Researcher: The target is a nucleotidyltransferase domain-containing protein from Salibacter.
Target sequence: MDHGLTQFTIDRIREILGRYPQVQKAILIGDRARGDYGDKTDIELALEGKDIDISLLFMIDNDLVDLLLPYEVDLIRFSRVKNPELKKHIEEEGETLFEK
Starting antibody, heavy and light variable chains, numbered sequentially along each: VH: EVKLEESGGGLVQPGGSMKLSCVASGFSDRIYAVNWVRQSPEKGLEWVAEIQFDKYDTVTYYAESVKGRFTISSDKSKRSVYLQMNNLRAEDTGIYFCSLRYSFVFYWGQGTLVTVSS VL: QAVVTQESALTTSPGETVTLTCRSSTGAITTNQYPNWVQEKPDHLFTGLIGGVSTREPGVPARFSGSLIGDKAALTITGAQTDDEAIYFCALYYSDHQVFGGGTKLTVL

In silico complex, binder last:
């Protein structure tokens, strides 16, 4: 899938996500998943797992910020998605970047 | 600089309604939560409600003492969070604070007084 | 629901080290409860101090530190100052609610 991310960047993200046993799966969504990206297009990740609360999101976000990427990594909790069109987008156009 | 401004407090009779507002600015729109916390001489600090923001969705939680009577909501275009309080009781009297949770940091507003009395 | 317990009052002197504690009725406090500390000064001026056990918030003086000690969360003031006279609250987070302690009134004489 063409999302414009280097394998090095993907591996760094996978290492961080792997530190958190609650995170079972991370799905790339949004503009990068659609192929609509530039050099500074943000990464959007839908996280799946057990007991992913906002405190965990803060911890993961802080680790990702420490990577000093030229774009942001936006986290959402897939289990909390209510919007049917967003759910459909994640299921049909999302690309799994991390899975235990 | 993070700024939080509460408004909407005042005097209300038991059984009445009131809507509090919190305008929050000066922070990233990434992941954050806004809480309402109240303070009274009898109970000290008491958490009331929380609204959590993901990029596309929100999650709300309520203290048991206010479930069914209070509703937390937001209008992102106005950078505002609201607390609709219905069927108010004397024990709801207190100073209501808006508190922003962002990363490891908690920011607090100045508070708005709600008095529920005949 | 959890009950969060703090000392009701403590007295210290300028230059001394004082430790305030926070205990949960449900068991040991860990990072999972995201323990945090808030200072209240007159009139109802609340300032966050410590989040996530030990992280000082921006602008908080280095004399304030947070830790876990045994089953409790702790706020230590190393070299207390008269301006540290205040009420200090501990808060714990659970997945769908949070609980504040009753607050510790610190007197610095």
């Amino acid at each position: 899938m063409d999302h414009g991310l280097t394998q090095f960047t993907i591996d760094r993200i996978r290492e961080i996500l792997g530190r958190y046993p609650q995170v079972q799966k991370a799905i790339l969504i949004g503009d990068r998943a659609r192929g609509d990206y530039g050099d500074k297009t943000d990464i959007e990740l839908a996280l799946e797992g057990k007991d992913i609360d906002i405190s965990l999101l803060f911890m993961i976000d802080n680790d990702l910020v420490d990577l000093l990427l030229p774009y942001e990594v936006d986290l959402i909790r897939f289990s909390r998605v209510k919007n049917p069109e967003l759910k459909k987008h994640i299921e049909e156009e999302g690309e799994t970047l991390f899975e235990k | 600089e993070v700024k939080l401004e509460e408004s909407g407090g005042g005097l209300v009779q038991p059984g009445g309604s009131m809507k509090l507002s919190c305008v929050a600015s000066g922070f990233s729109d990434r992941i954050y939560a806004v809480n309402w916390v109240r303070q009274s001489p009898e109970k000290g600090l008491e958490w009331v409600a929380e609204i959590q923001f993901d990029k596309y969705d929100t999650v709300t939680y309520y203290a048991e003492s206010v479930k069914g009577r209070f509703t937390i909501s937001s209008d992102k275009s106005k950078r505002s969070v609201y607390l609709q309080m219905n069927n108010l009781r004397a024990e709801d009297t207190g100073i209501y604070f808006c508190s922003l949770r962002y990363s490891f940091v908690f920011y607090w507003g100045q508070g708005t007084l709600v008095t529920v009395s005949s | 629901q959890a009950v969060v317990t703090q000392e009701s009052a403590l007295t210290t002197s300028p230059g001394e080290t004082v430790t305030l504690t926070c205990r949960s009725s449900t068991g040991a406090i860990t990072t999972n409860q995201y323990p945090n500390w808030v200072q209240e000064k007159p009139d109802h001026l609340f300032t966050g101090l410590i989040g996530g056990v030990s992280t000082r918030e921006p602008g908080v003086p280095a004399r304030f530190s947070g830790s876990l000690i045994g089953d409790k969360a702790a706020l230590t003031i190393t070299g207390a100052q008269t301006d540290d006279e205040a009420i200090y609250f501990c808060a714990l987070y659970y997945s769908d609610h949070q609980v504040f302690g009753g607050g510790t009134k610190l007197t610095v004489l």
Every structure here, and every effect on binding, is computed by judging how a structure prediction model scores the interface; nothing is measured. The first round pairs heavy-chain R30K, in CDR-H1, with light-chain Y34N, in CDR-L1. What do the old residues touch, and what happens?

Modeller: Heavy-chain Arg30 forms salt bridges with the target's Asp61, Glu72 and Asp74 and a hydrogen bond to the backbone of its Val73. Light-chain Tyr34 packs against the target's Ser55. The pair ranks lower than the starting design, which stays the working design. Lys30 keeps only the Asp61 salt bridge, and Asn34 just grazes Ser55. Lysine is still positive but seems a poorer match for several acids at once, though the round can't separate the two changes.

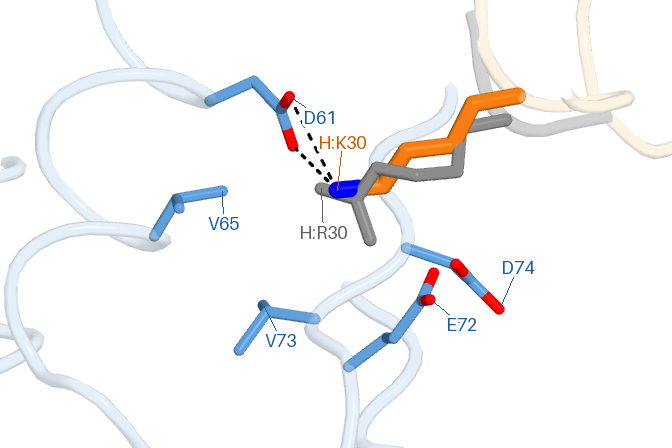
Heavy-chain R30K near target Asp61, Val65, Glu72, Val73 and Asp74, with the old side chain gray, the new one orange and target residues blue. Throughout, dashed lines are the polar contacts of just the one model drawn; some don't hold up in repeat predictions, and the text doesn't count them.

Researcher: Next is heavy-chain V59M in CDR-H2, where Val59 packs on the target's Arg80. Does a longer side chain gain anything?

Modeller: Predicted affinity is essentially unchanged, so Val59 stays. Met59 still packs on Arg80 and reaches the target's Arg77 as well. The extra contact is probably worth little, since a nonpolar side chain can't pair with arginine's charge.

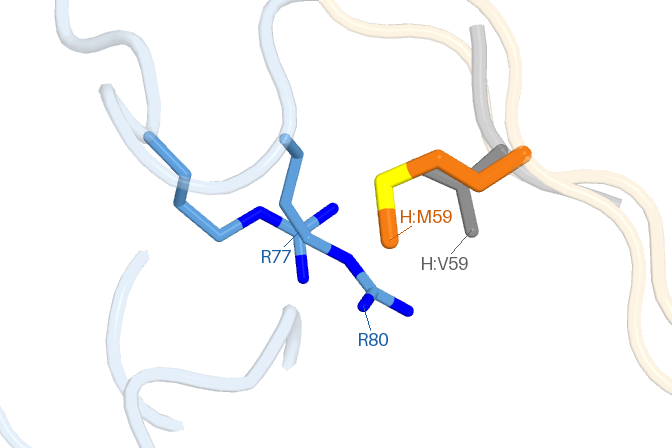
Heavy-chain V59M beside target Arg77 and Arg80.

Researcher: Then heavy-chain F104L, in CDR-H3. Phe104 packs on the target's Asn62. What does leucine do?

Modeller: It ranks level with the working design and isn't adopted. Leu104 packs on the target's Phe58, Met59 and Asn62, and light-chain Asn32 picks up a hydrogen bond to the target's Gln22. One greasy side chain seems to stand in for another here, and the added contacts bring no predicted gain.

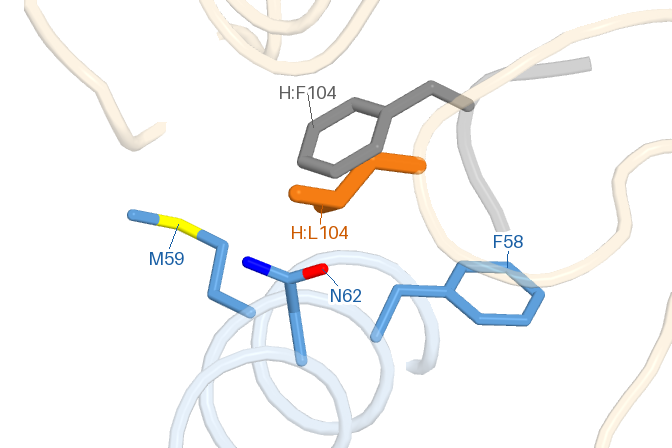
Heavy-chain F104L near target Phe58, Met59 and Asn62.

Researcher: The following round joins heavy-chain Y56L/F104E. Tyr56, in CDR-H2, hydrogen-bonds to the target's Glu44 and packs on Glu44, Ile76 and Leu86; Phe104 is as before. How does the pair fare?

Modeller: It is expected to hurt, and neither mutation is kept. Leu56 holds on to Ile76 alone, while Glu104 only brushes Met59. Leucine can't replace tyrosine's hydrogen bond, which may be part of the loss, but the glutamate could contribute too.

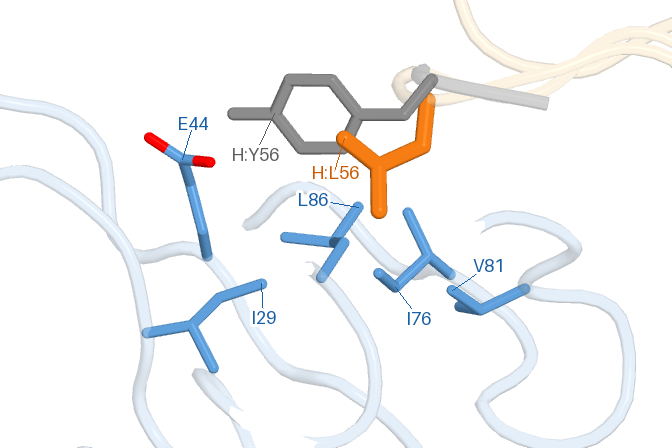
Heavy-chain Y56L among target Ile29, Glu44, Ile76, Val81 and Leu86.

Researcher: Now two arginines: heavy-chain Y32R in CDR-H1 and light-chain Y34R in CDR-L1. What are the tyrosines doing?

Modeller: Heavy-chain Tyr32 lightly touches the target's Ile54 and Phe58, and light-chain Tyr34 packs on its Ser55. With both replaced, the design ranks much lower, and the working design stands. The model can't place either arginine reliably, so there are no new contacts to interpret. Putting charge beside the nonpolar Ile54 and Phe58 is one plausible problem, but the two changes aren't separated.

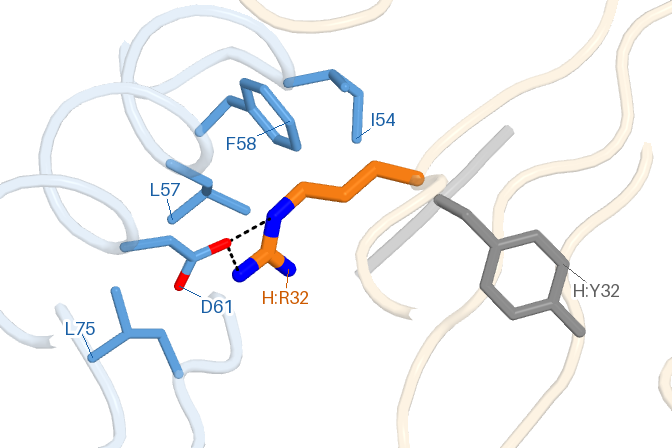
Heavy-chain Y32R near target Ile54, Leu57, Phe58, Asp61 and Leu75.

Researcher: The next round is heavy-chain R30T/Y56E. Arg30 has its salt bridges to the target's Asp61, Glu72 and Asp74, and Tyr56 its contacts with Glu44, Ile76 and Leu86. Can they be swapped together?

Modeller: Predicted affinity falls sharply, and both original residues remain. Neither Thr30 nor Glu56 settles into a dependable position. Charge offers a likely reason: threonine gives up the positive partner for the target's acids, and glutamate places a negative group near Glu44. How much each contributes is unknown.

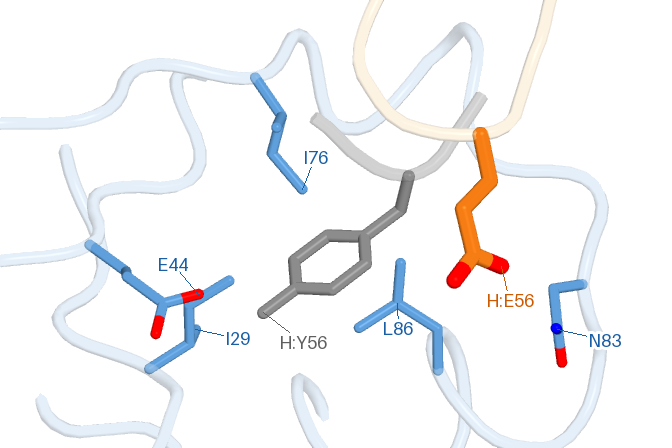
Heavy-chain Y56E near target Ile29, Glu44, Ile76, Asn83 and Leu86.

Researcher: Light-chain Y93H, in CDR-L3, comes next. Does Tyr93 touch the target at all?

Modeller: Not consistently. The mutation ranks higher, so His93 joins the working design. His93 itself only skims the target's Ser55. Elsewhere, light-chain Tyr34 now also packs on Met59, while heavy-chain Phe104 loses its packing on Asn62. These small shifts don't really explain the gain.

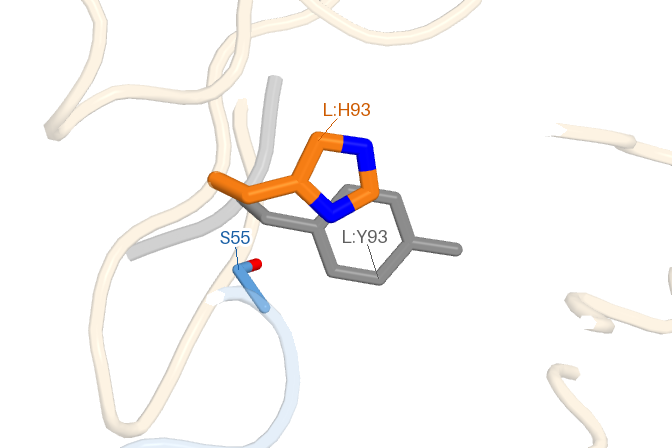
Light-chain Y93H near target Ser55.

Researcher: With His93 in place, the next mutations are heavy-chain R101I/F104L, both in CDR-H3. Arg101 hydrogen-bonds to the target's Ser55 and packs on Ser55 and Phe58; Phe104 now merely grazes Asn62. What follows?

Modeller: The pair is expected to reduce affinity, and it is dropped. Ile101 packs only on Phe58. Leu104 packs on Phe58 and Asn62, and light-chain Tyr34 gains Phe58, but heavy-chain Arg30 loses its salt bridge with Asp74. Isoleucine has no polar group to keep the Ser55 hydrogen bond, a likely factor, though not an isolated one.

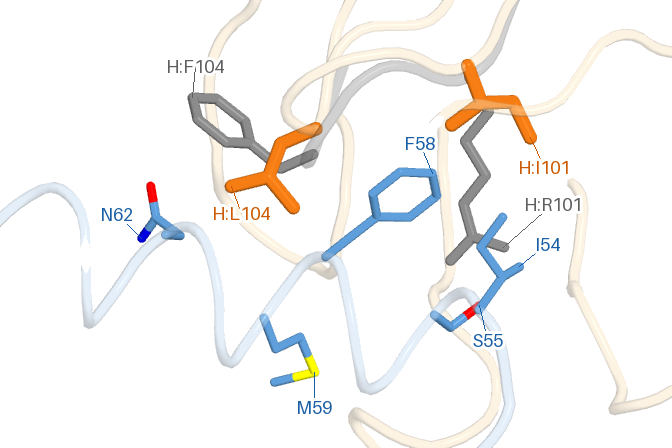
Heavy-chain R101I/F104L near target Ile54, Ser55, Phe58, Met59 and Asn62.

Researcher: Then try position 101 alone: heavy-chain R101Q. Arg101 has the same Ser55 and Phe58 contacts. Is a neutral polar side chain enough?

Modeller: No, predicted affinity drops a long way, and Arg101 stays. Gln101 still packs on the target's Phe58 but loses both the hydrogen bond and the packing at Ser55. Glutamine is polar but shorter than arginine and uncharged, which may be why it doesn't replace it.

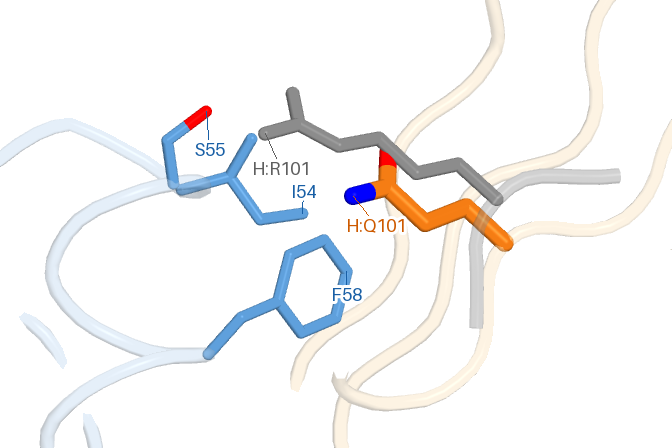
Heavy-chain R101Q near target Ile54, Ser55 and Phe58.

Researcher: What about heavy-chain A33M in CDR-H1? Ala33 barely meets the target's Ile54.

Modeller: The larger side chain ranks lower, so alanine is retained. Met33 does pack on Ile54 and Phe58, and heavy-chain Phe104 gains Met59. Against that, heavy-chain Tyr61 loses its hydrogen bond to the target's Arg80. The added bulk may disturb neighbouring contacts more than it helps.

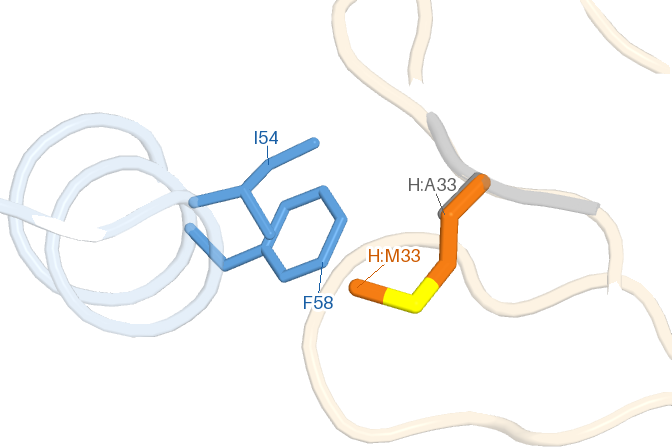
Heavy-chain A33M near target Ile54 and Phe58.

Researcher: Back to position 101 with heavy-chain R101L, again replacing the Ser55 hydrogen bond and the packing on Ser55 and Phe58. Does a purely greasy residue do better?

Modeller: It is expected to hurt badly, and the working design is unchanged. Leu101 packs on the target's Phe58 but not Ser55. Heavy-chain Ile31 gains Asp61 and heavy-chain Phe104 gains Phe58 and Met59, yet heavy-chain Asp54 loses its salt bridge with Arg77. As with glutamine, the Ser55 hydrogen bond disappears, and extra nonpolar contact doesn't appear to compensate.

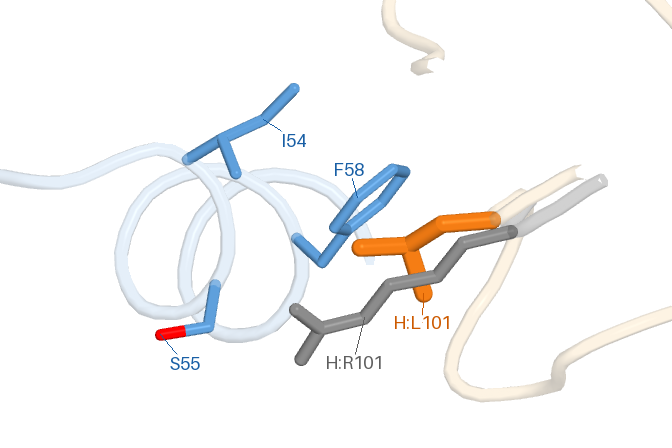
Heavy-chain R101L near target Ile54, Ser55 and Phe58.

Researcher: Now light-chain Y34L, in CDR-L1. Tyr34 currently packs on the target's Ser55 and Met59. Can leucine cover the same ground?

Modeller: It covers it on paper, packing on both residues, but the mutation ranks lower and Tyr34 remains. Heavy-chain Phe104 gains Met59, while heavy-chain Arg101 no longer packs on Ser55. Losing the aromatic ring may matter, although the contacts alone don't settle it.

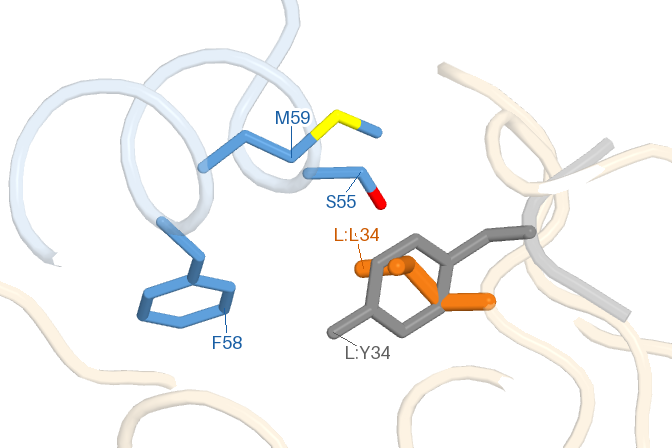
Light-chain Y34L near target Ser55, Phe58 and Met59.

Researcher: Heavy-chain I31L is a subtle one in CDR-H1. Ile31 packs on the target's Ile54, Leu57, Phe58 and Leu75. Does the change register?

Modeller: It is expected to enhance affinity, and Leu31 is carried forward alongside His93. The contacts don't say why: Leu31 keeps Ile54, Leu57 and Phe58 but gives up Leu75, and heavy-chain Asp54 loses its salt bridge with Arg77. What can be said is that a nonpolar residue still faces a largely nonpolar patch.

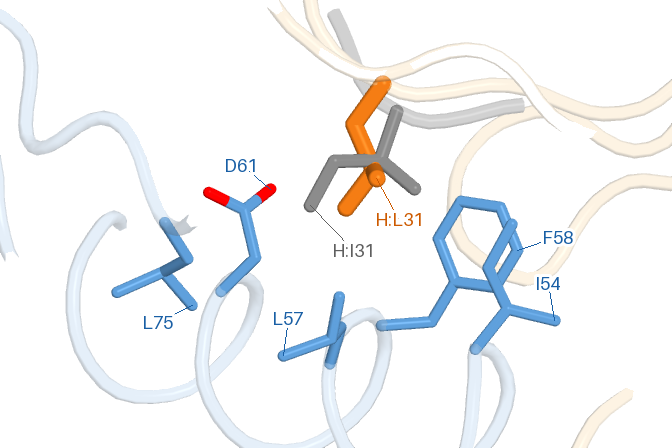
Heavy-chain I31L near target Ile54, Leu57, Phe58, Asp61 and Leu75.

Researcher: The next round combines heavy-chain Y102D/F104L in CDR-H3. Tyr102 lightly touches the target's Phe58, and Phe104 its Asn62. What changes?

Modeller: Overall, nothing: the pair ranks about even with the working design and is left out. Asp102 still only grazes Phe58, while Leu104 packs on Phe58, Met59 and Asn62. Heavy-chain Asp57 gains a salt bridge with Arg80, and light-chain Tyr34 packs on Leu56. Position 102 touches so little that its change may simply count for little.

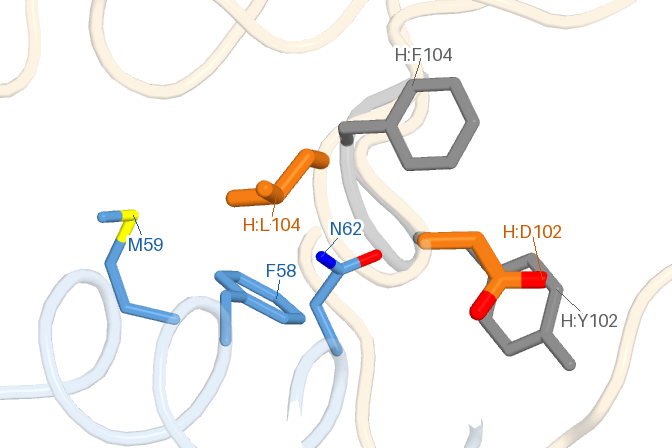
Heavy-chain Y102D/F104L near target Phe58, Met59 and Asn62.

Researcher: Then heavy-chain Q52E/D57N, both in CDR-H2. Gln52 packs on the target's Ile54 and hydrogen-bonds to Arg77; Asp57 just touches Arg80 and Lys82. Where does that lead?

Modeller: The pair ranks higher and enters the working design, joining His93 and Leu31. Glu52 keeps Ile54 and forms a salt bridge with Arg77. Asn57 packs on Arg80 and Val81, heavy-chain Leu31 gains Asp61, and heavy-chain Tyr56 packs on Glu44. The new opposite-charge pairing at Arg77 is a reasonable explanation, but the share due to Asn57 is unresolved.

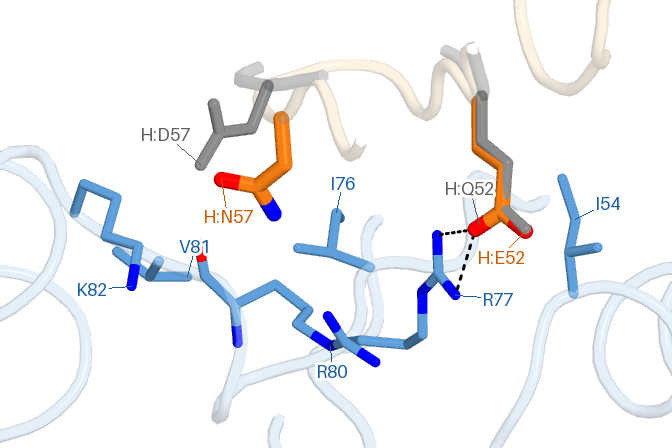
Heavy-chain Q52E/D57N near target Ile54, Ile76, Arg77, Arg80, Val81 and Lys82.

Researcher: Next, heavy-chain E52Y/K55R, still in CDR-H2. Glu52 holds that Arg77 salt bridge and packs on Ile54; Lys55 packs on the target's Glu44 and Asp74 and forms salt bridges with both. How does this combination do?

Modeller: Predicted affinity falls heavily, and both mutations are rejected. Tyr52 keeps only Ile54. Arg55 retains its salt bridges and adds one with Asp42, but packs only on Glu44. Nearby, heavy-chain Arg30 loses its salt bridge with Asp74, Leu31 loses Ile54 and Tyr56 stops packing on Glu44, while Ala33 gains Phe58 and Tyr61 gains Ile54. Losing the negative charge opposite Arg77 is a likely contributor, not a proven one.

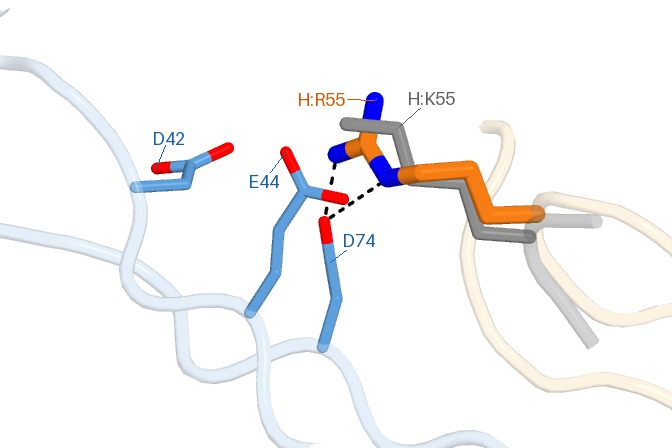
Heavy-chain K55R near target Asp42, Glu44 and Asp74.

Researcher: What of heavy-chain Y32V/D54W? Tyr32, in CDR-H1, brushes the target's Ile54 and Phe58, and Asp54, in CDR-H2, packs on Ile76.

Modeller: Together they rank far lower, so neither is taken up. Val32 touches the same two residues as lightly as before, and Trp54 packs broadly on Ile54, Leu57, Ile76 and Arg77. However, heavy-chain Arg30 loses its hydrogen bond to the backbone of Val73, Leu31 loses Asp61, and Asn57 trades its packing on Arg80 for a hydrogen bond to that residue's backbone. Bulky tryptophan may disrupt its neighbours, though Val32 could share the blame.

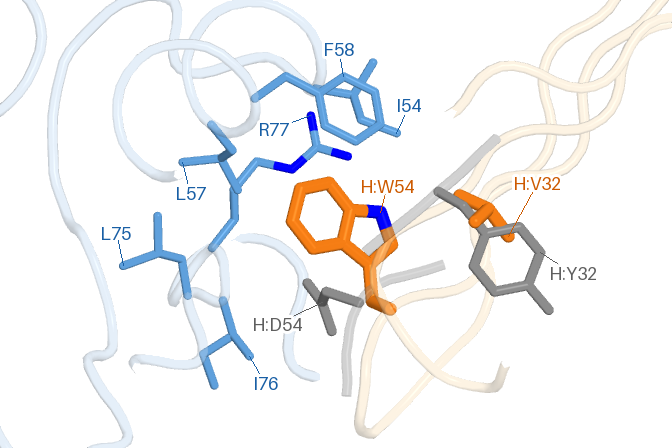
Heavy-chain Y32V/D54W near target Ile54, Leu57, Phe58, Leu75, Ile76 and Arg77.

Researcher: And heavy-chain V34I, in CDR-H1, with light-chain P35A, in CDR-L1? Does either original residue meet the target?

Modeller: Neither makes steady contact, and neither do Ile34 and Ala35. Predicted affinity holds level, so the working design stays put. Heavy-chain Phe104 gains Met59 and light-chain Asn32 loses its hydrogen bond to Gln22. With no direct role at the interface, a small effect is unsurprising.

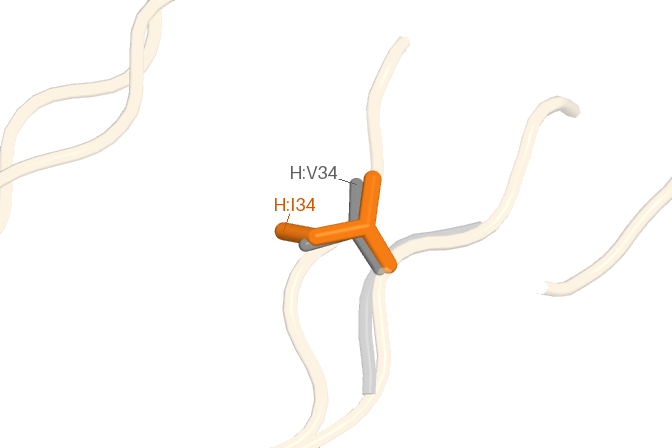
Heavy-chain V34I, with no target residue close enough to be drawn.

Researcher: So which design finishes on top?

Modeller: The one carrying light-chain Y93H and heavy-chain I31L/Q52E/D57N, which ranks far higher than the starting antibody.
Final sequences: VH: EVKLEESGGGLVQPGGSMKLSCVASGFSDRLYAVNWVRQSPEKGLEWVAEIEFDKYNTVTYYAESVKGRFTISSDKSKRSVYLQMNNLRAEDTGIYFCSLRYSFVFYWGQGTLVTVSS VL: QAVVTQESALTTSPGETVTLTCRSSTGAITTNQYPNWVQEKPDHLFTGLIGGVSTREPGVPARFSGSLIGDKAALTITGAQTDDEAIYFCALHYSDHQVFGGGTKLTVL

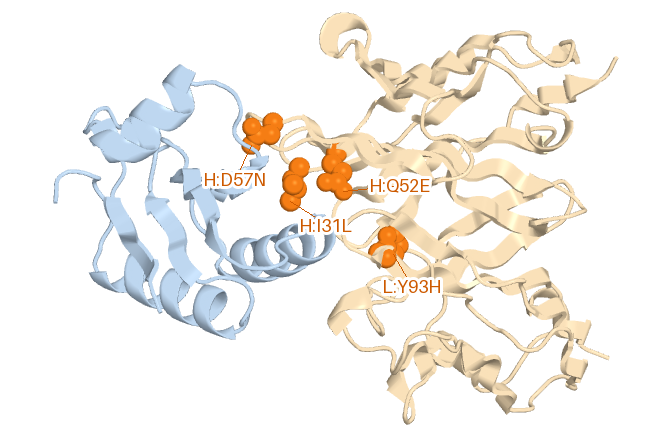
The whole final complex, with the target pale blue, the binder pale orange and the side chains that differ from the start shown as orange spheres.

Researcher: What does this target want from a binder?

Modeller: The predictions favor matching its charges around a nonpolar centre. On the heavy chain, keep arginine at 30, facing Asp61, Glu72 and Asp74; lysine and threonine there both appear in losing pairs. Keep Lys55 by Glu44 and Asp74, since arginine has only been tried alongside E52Y. Glutamate at 52 suits Arg77, though its gain arrives together with Asn57.

Arginine at 101 has the clearest support: glutamine and leucine each cost a lot on their own, and the isoleucine pair also loses. Position 31 wants a nonpolar side chain against Ile54, Leu57 and Phe58, with leucine preferred over isoleucine. Tyr56 offers both a hydrogen bond and packing, and its replacements lose, though always in company. On the light chain, keep Tyr34, because even leucine with the same contacts ranks lower, and favor His93, for reasons the contacts leave open.

Avoid extra bulk at heavy-chain 33, and be wary of tryptophan at 54 and of changes at 32, which are untested alone. Positions 59 and 104 tolerate a nonpolar swap without predicted benefit. Above all, don't count contacts: several mutations here add them and still rank lower.